# A nanobody against a cyanobacterial L-dopachrome isomerase

The surface this nanobody covers on L-dopachrome isomerase from Cyanophyceae spans parts of two helices and their neighbouring loops. It mixes acidic side chains, amides and small nonpolar patches. All structures and binding effects described here are computed, and none is measured.

Target sequence: MPLIKVKTSVSTPEKSQIESLLKVLSAKLAQHTGKPESYVMKAFEAEVPMTFAGTTEPVCYLEIKSVGTMKPEQTKAMSQDFCQEINQFLNVPKNRIYIDSLHL

Starting nanobody: QVQLVESGGGVVQAGGSLRLSCAASGSGYSIYSMAWYRQAPGNVRRLVAAIRVSSGSTNYEDSVRGRFTISRDNAENTVSLQMNSLKPEDTAIYYCNVISFSPSSGRYYNSWGQGTQVTVSS

Backbone model:
Amino acid sequence: MPLIKVKTSVSTPEKSQIESLLKVLSAKLAQHTGKPESYVMKAFEAEVPMTFAGTTEPVCYLEIKSVGTMKPEQTKAMSQDFCQEINQFLNVPKNRIYIDSLHL
Amino acid sequence: QVQLVESGGGVVQAGGSLRLSCAASGSGYSIYSMAWYRQAPGNVRRLVAAIRVSSGSTNYEDSVRGRFTISRDNAENTVSLQMNSLKPEDTAIYYCNVISFSPSSGRYYNSWGQGTQVTVSS
């Protein structure tokens, strides 16, 4: 089962914003992997104790687990796309967004 | 903790201009970033423009780049959005957003204004 998990150090957004972000990320995953959006599990955590580069300033971690293989250029394109969406929804600086992709 | 007061919305003809303003007040925080979001009918609230307080660096949604300008008055904790060359697709509720740091909790928080309507008629 594919998984998209978002963690951020900032306070919880409104529920509708969370749902919209997760829907957009799920659609982007399907677009980049060529696999149906069905059965994608999505989760969001806010107010997570996090640091990056020695500071507690806003940060976001995105974990993606999916089935199949991707070429490095496909993974890079997908990560750039997700980074843009996280920034557009949460206003976390792009250089403080970390994306971990695991393809099984 | 952070109180946001928005102003400047209204109805304007296509090609016109509006200036939105948002003042942040309250105590026990420092501001990390100030931003404007918008929500068009049937859509989700998305970032329009943001400014990072410490560096002054700005970030814009692609569709407004070159037309909208975000600016901040450091002394007043006021953020403004100058909207030029307005188009009907810019019609939305515009929300002020602040990410603030609370020293007492050690955490960063989102705060939102009530929203102000911008309507661009053709």

Numbering is sequential along each chain, with no antibody scheme applied. Every swap is in the binder, and each mutant is built on and compared with the running best, initially the starting nanobody.

## Ser33Tyr

Ser33, in CDR1, hydrogen-bonds to the target's Asn91. Under Ser33Tyr, predicted affinity moves sharply downward. The mutant has no reliable placement on the target, perhaps because a bulky ring cannot fit where a short hydroxyl side chain meets the amide.

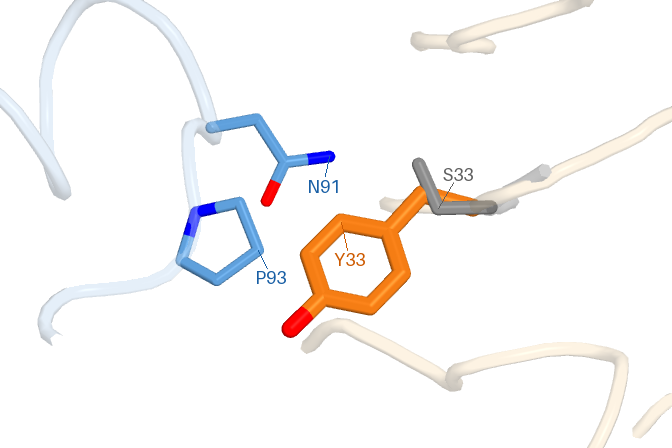
Ser33Tyr near Asn91 and Pro93, with the old side chain gray, the new one orange and target residues blue. Throughout, dashed lines are the polar contacts of just the one model drawn; the text goes by what most predictions agree on, which may be fewer bonds.

## Ile99Trp

Ile99, in CDR3, rests against the same target residue, Asn91. It seems that Ile99Trp is unfavorable to predicted binding. No dependable complex emerges, and the indole may be too large for a space that suits a compact, branched side chain.

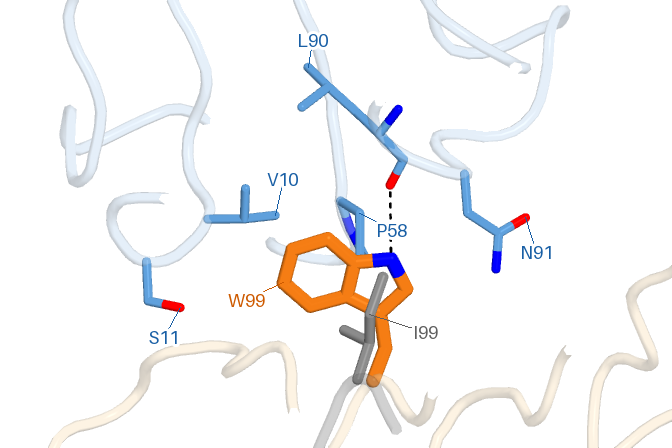
Ile99Trp among target Val10, Pro58, Leu90 and Asn91.

## Ala50Tyr

Ala50, in CDR2, only grazes target Asn91. The binder with Ala50Tyr is predicted to underperform the running best by a wide margin. Its position becomes uncertain, suggesting that the light contact does not mean there is room to spare.

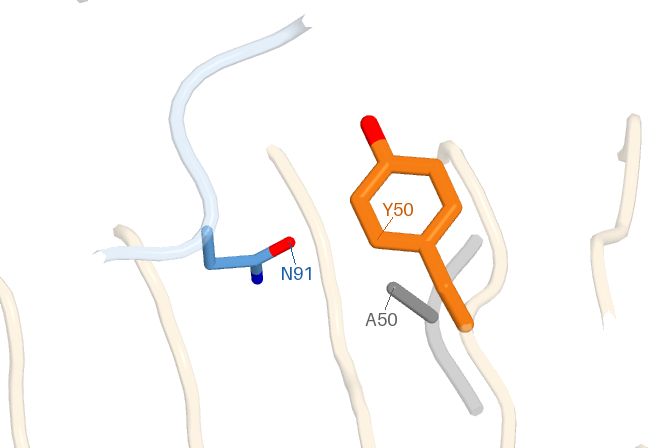
Ala50Tyr beside target Asn91.

## Ser33Met + Asn59Lys + Phe101Leu

Ser33 and CDR2's Asn59 hydrogen-bond to target Asn91 and Asn87, respectively, while CDR3's Phe101 has no lasting contact. Under these swaps, modelled affinity falls steeply. No trustworthy arrangement is found. Enlarging residue 33 may again be the trouble, but the three effects cannot be separated.

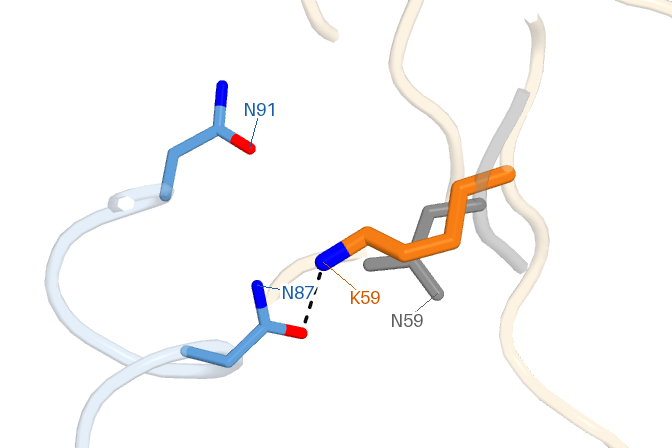
Asn59Lys with target Asn87 and Asn91.

## Asn110Arg

Asn110, in CDR3, hydrogen-bonds through its backbone to target Ser11. Asn110Arg appears favorable to predicted binding and becomes the running best.

Arginine keeps that bond, packs against target Val10 and Leu90, and hydrogen-bonds to the backbone of Phe89 and Leu90. Its long aliphatic stem can cover nonpolar groups while its guanidinium donates to carbonyl oxygens, which probably explains the gain.

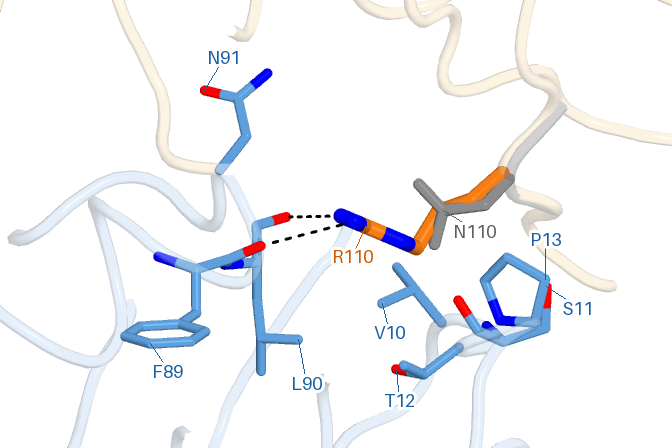
Asn110Arg near target Val10, Ser11, Phe89 and Leu90.

## Asn97Gln + Tyr108Trp + Tyr109Ala

In CDR3, Asn97 has no regular partner, Tyr108 lies against target Thr56, Glu57 and Pro58, and Tyr109 brushes target Ser11. The triple mutant is predicted to outbind the running best and replaces it.

The longer Gln97 reaches target Asn91 with a hydrogen bond, and the binder's framework Tyr37 also gains contact with Asn91. Trp108 extends the tyrosine's packing to target Val10, pairs backbone to backbone with Ser11, and hydrogen-bonds to the Thr56 backbone. Ala109 stays peripheral. Greater reach and a broader ring are plausible causes, though no swap is tested alone.

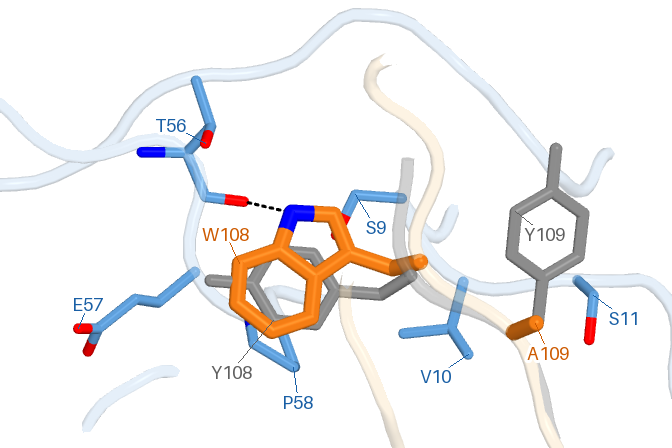
Tyr108Trp and Tyr109Ala near target Val10, Ser11, Thr56, Glu57 and Pro58.

## Ala35Gln + Gln97Met + Arg110Gly

CDR1's Ala35 skims target Asn91, Gln97 hydrogen-bonds to it, and Arg110 engages target Val10, Ser11 and Leu90. Under this combination, computed affinity drops heavily. The binder no longer settles convincingly. Crowding at 35, loss of the amide at 97 and removal of the arginine could each contribute.

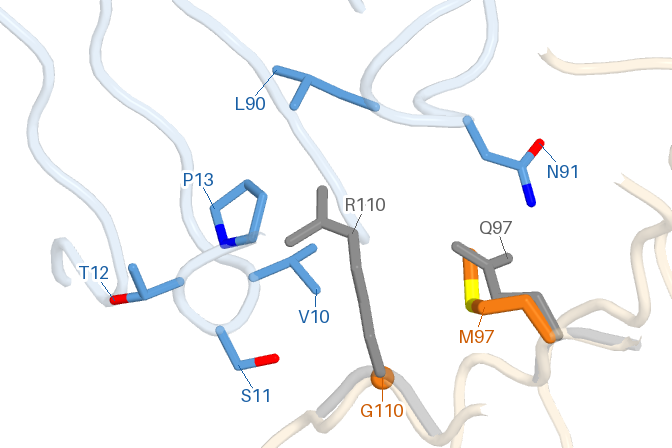
Arg110Gly and Gln97Met, laid onto the earlier design's pose, near target Val10, Ser11, Leu90 and Asn91.

## Ala50Met + Ile99Tyr + Trp108Ser

Ala50 and Ile99 border target Asn91, while Trp108 covers target Val10 and Thr56 through Pro58. Together the swaps seem highly unfavorable to predicted binding. The complex is poorly defined. Added bulk at 50 and 99 echoes earlier losses, and serine cannot supply an indole's packing surface, so several causes are possible.

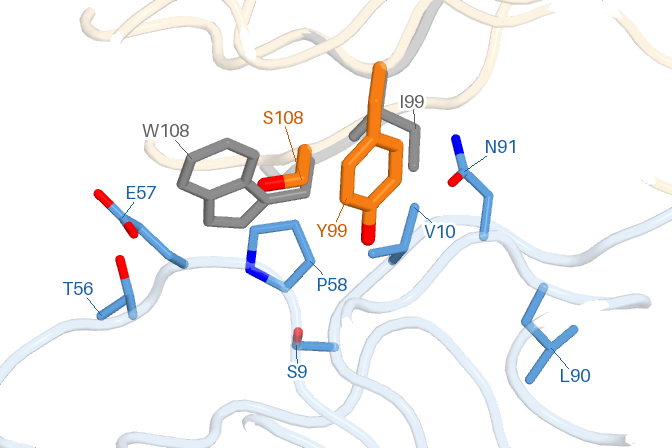
Trp108Ser and Ile99Tyr, laid onto the earlier design's pose, near target Val10, Thr56, Pro58 and Asn91.

## Ser57Ala + Phe101His

Neither CDR2's Ser57 nor Phe101 touches the target consistently. The binder with both swaps is expected to outbind the running best, and it is carried forward.

The new residues make no persistent contact either. Elsewhere, framework Arg46 gains packing against target Gln88, and Arg110 trades a hydrogen bond to the target's Ser11 backbone for one to the Phe89 backbone. These small shifts do not clearly explain the improvement.

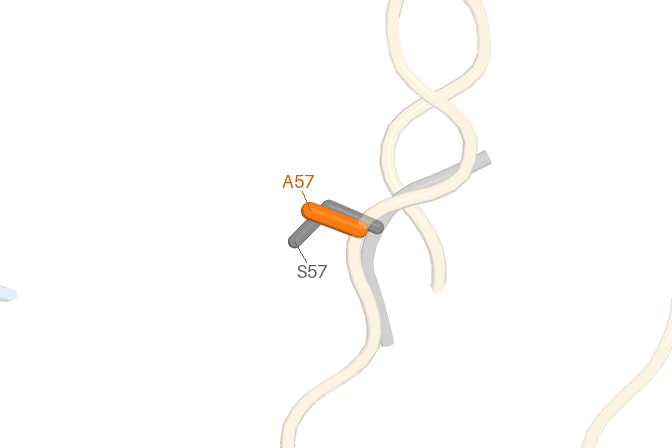
Ser57Ala, with no target residue close enough to be drawn.

## Tyr32Trp + Ile99Asp + Arg110Gln

CDR1's Tyr32 packs against target Glu57, Pro58 and Pro93. Ile99 meets target Asn91, and Arg110 contacts target Val10, Ser11 and Phe89. Under these swaps, predicted affinity moves far downward. No credible binding geometry remains. Burying a carboxylate at 99 could be costly, as could enlarging the ring at 32 or shortening residue 110.

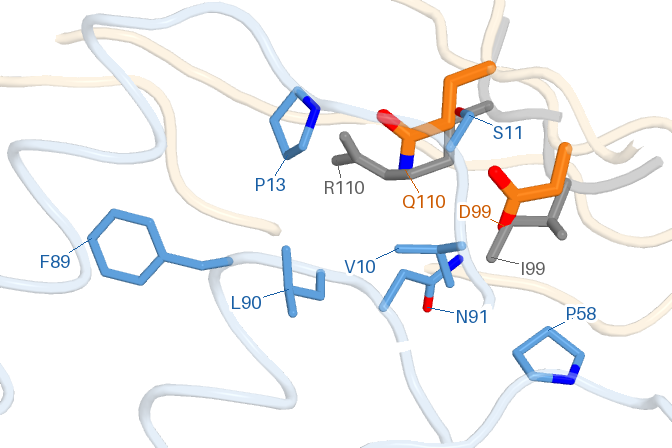
Arg110Gln and Ile99Asp near target Val10, Ser11, Phe89 and Asn91.

## Gln97Tyr + Ile99Trp + Arg107Tyr

Gln97 and Ile99 both contact target Asn91, and CDR3's Arg107 forms a salt bridge with target Glu47. This set appears strongly unfavorable to modelled binding. The binder's placement is again unresolved. Ile99Trp is already harmful alone in the starting design, and a second ring near Asn91 may worsen the crowding.

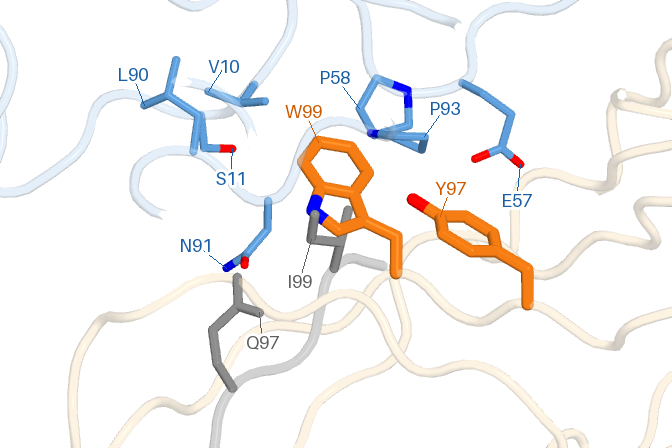
Ile99Trp and Gln97Tyr near target Val10, Pro58, Leu90 and Asn91.

## Ile31Leu + Arg107Lys

CDR1's Ile31 has no stable partner, whereas Arg107 pairs with target Glu47. The mutant roughly matches the running best in predicted binding and is not kept. Leu31 stays clear of the target, and Lys107 loses the salt bridge despite keeping the charge. That ion pair may contribute little, as is common for solvent-exposed ones.

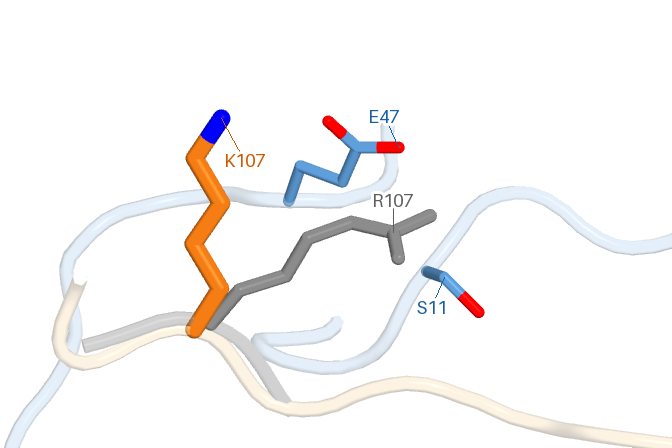
Arg107Lys with target Ser11 and Glu47.

## Tyr32His + Asn59Asp

Tyr32 lies on target Glu57, Pro58 and Pro93, and Asn59 hydrogen-bonds to target Asn87. Under this pair, predicted affinity moves downward.

Asp59 retains the hydrogen bond, but His32 touches only Glu57. The binder's Arg52 also gives up its salt bridge to Glu57 and contacts target Asn91 and Pro93 instead. Aromatic rings pack well against prolines, so losing those contacts with the smaller, more polar histidine is a likely cost.

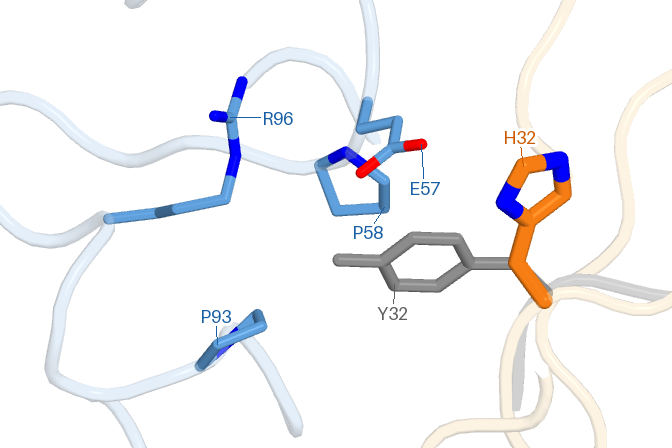
Tyr32His near target Glu57, Pro58, Pro93 and Arg96.

## Ile31Leu

Ile31, here changed alone, has no lasting hold on the target. Ile31Leu seems inconsequential for predicted binding and is set aside. Leucine also finds no partner, so the branching of this side chain probably matters little.

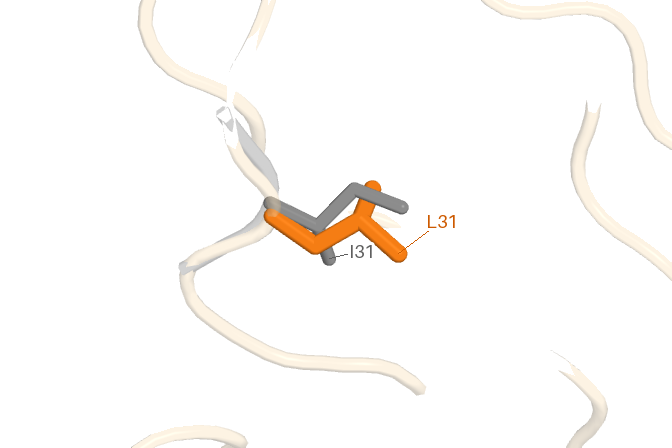
Ile31Leu, with no target residue near enough to show.

## Ser54Ala

Ser54, in CDR2, makes no sustained contact with the target. The binder with Ser54Ala is predicted to about match the running best, which stays in place. Alanine is equally uninvolved, suggesting that the hydroxyl is dispensable.

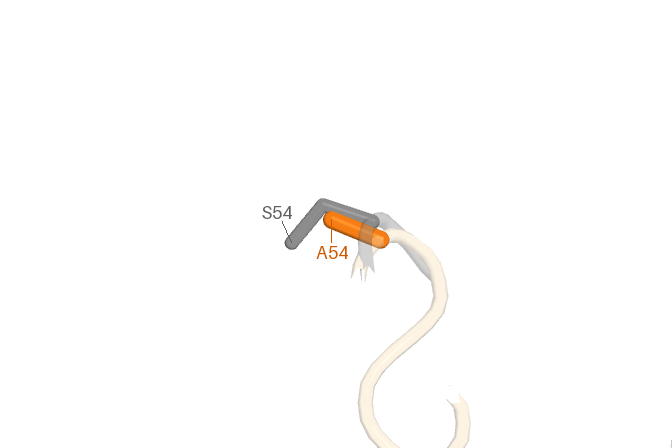
Ser54Ala, with no target residue within drawing range.

## Asn59Asp

Asn59 hydrogen-bonds to target Asn87. Under Asn59Asp alone, computed affinity hardly moves, and the swap is not adopted. Aspartate keeps the bond, presumably accepting it from the target's amide, while contacts elsewhere rearrange. This points to Tyr32His as the main liability in the earlier pair.

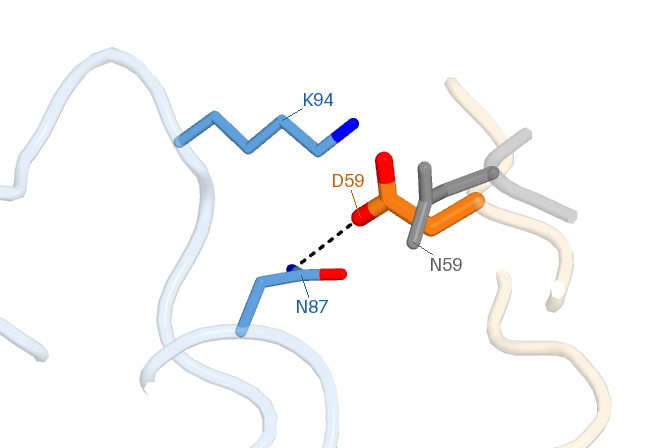
Asn59Asp with target Asn87 and Lys94.

## The final design

The best design carries Ser57Ala + Asn97Gln + Phe101His + Tyr108Trp + Tyr109Ala + Asn110Arg. It is predicted to bind far better than the starting nanobody, with moderate confidence in the modelled interface.

Final sequence: QVQLVESGGGVVQAGGSLRLSCAASGSGYSIYSMAWYRQAPGNVRRLVAAIRVSSGATNYEDSVRGRFTISRDNAENTVSLQMNSLKPEDTAIYYCQVISHSPSSGRWARSWGQGTQVTVSS

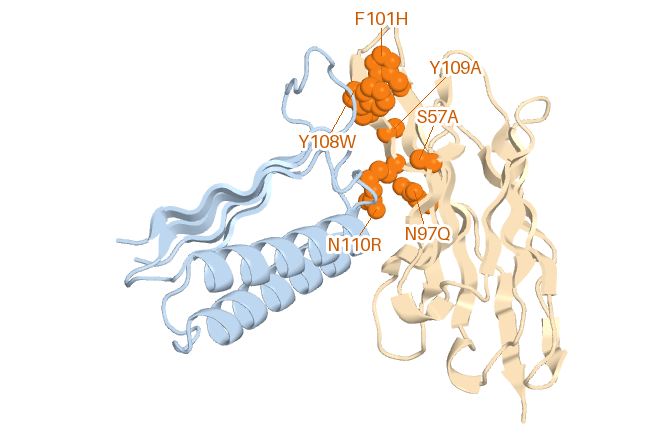
The final complex, with the target pale blue, the binder pale orange and side chains that differ from the start as orange spheres.

## What this target wants from a binder

Around target Asn91, the predictions favor a close fit: small residues at binder positions 33 and 50, a compact hydrophobe at 99, and a hydrogen-bonding glutamine at 97. Every mutant with a bulkier residue at 33, 50 or 99 fares worse, so added bulk there is best avoided.

They also favor arginine at 110, linking target Val10 to the backbone near Phe89, and tyrosine at 32, against target Pro58 and Pro93. Tryptophan at 108 suits the patch formed by target Val10 and Thr56 through Pro58, although its support comes from combined swaps.

The binder's framework supplies contacts that no mutant tests. Tyr37, Val44 and Leu47 pack along the target's helices, while Arg45 and Arg46 pair with target Glu14 and Glu85. Conservative swaps at binder positions 31, 54, 59 and 107 are tolerated but bring no predicted gain.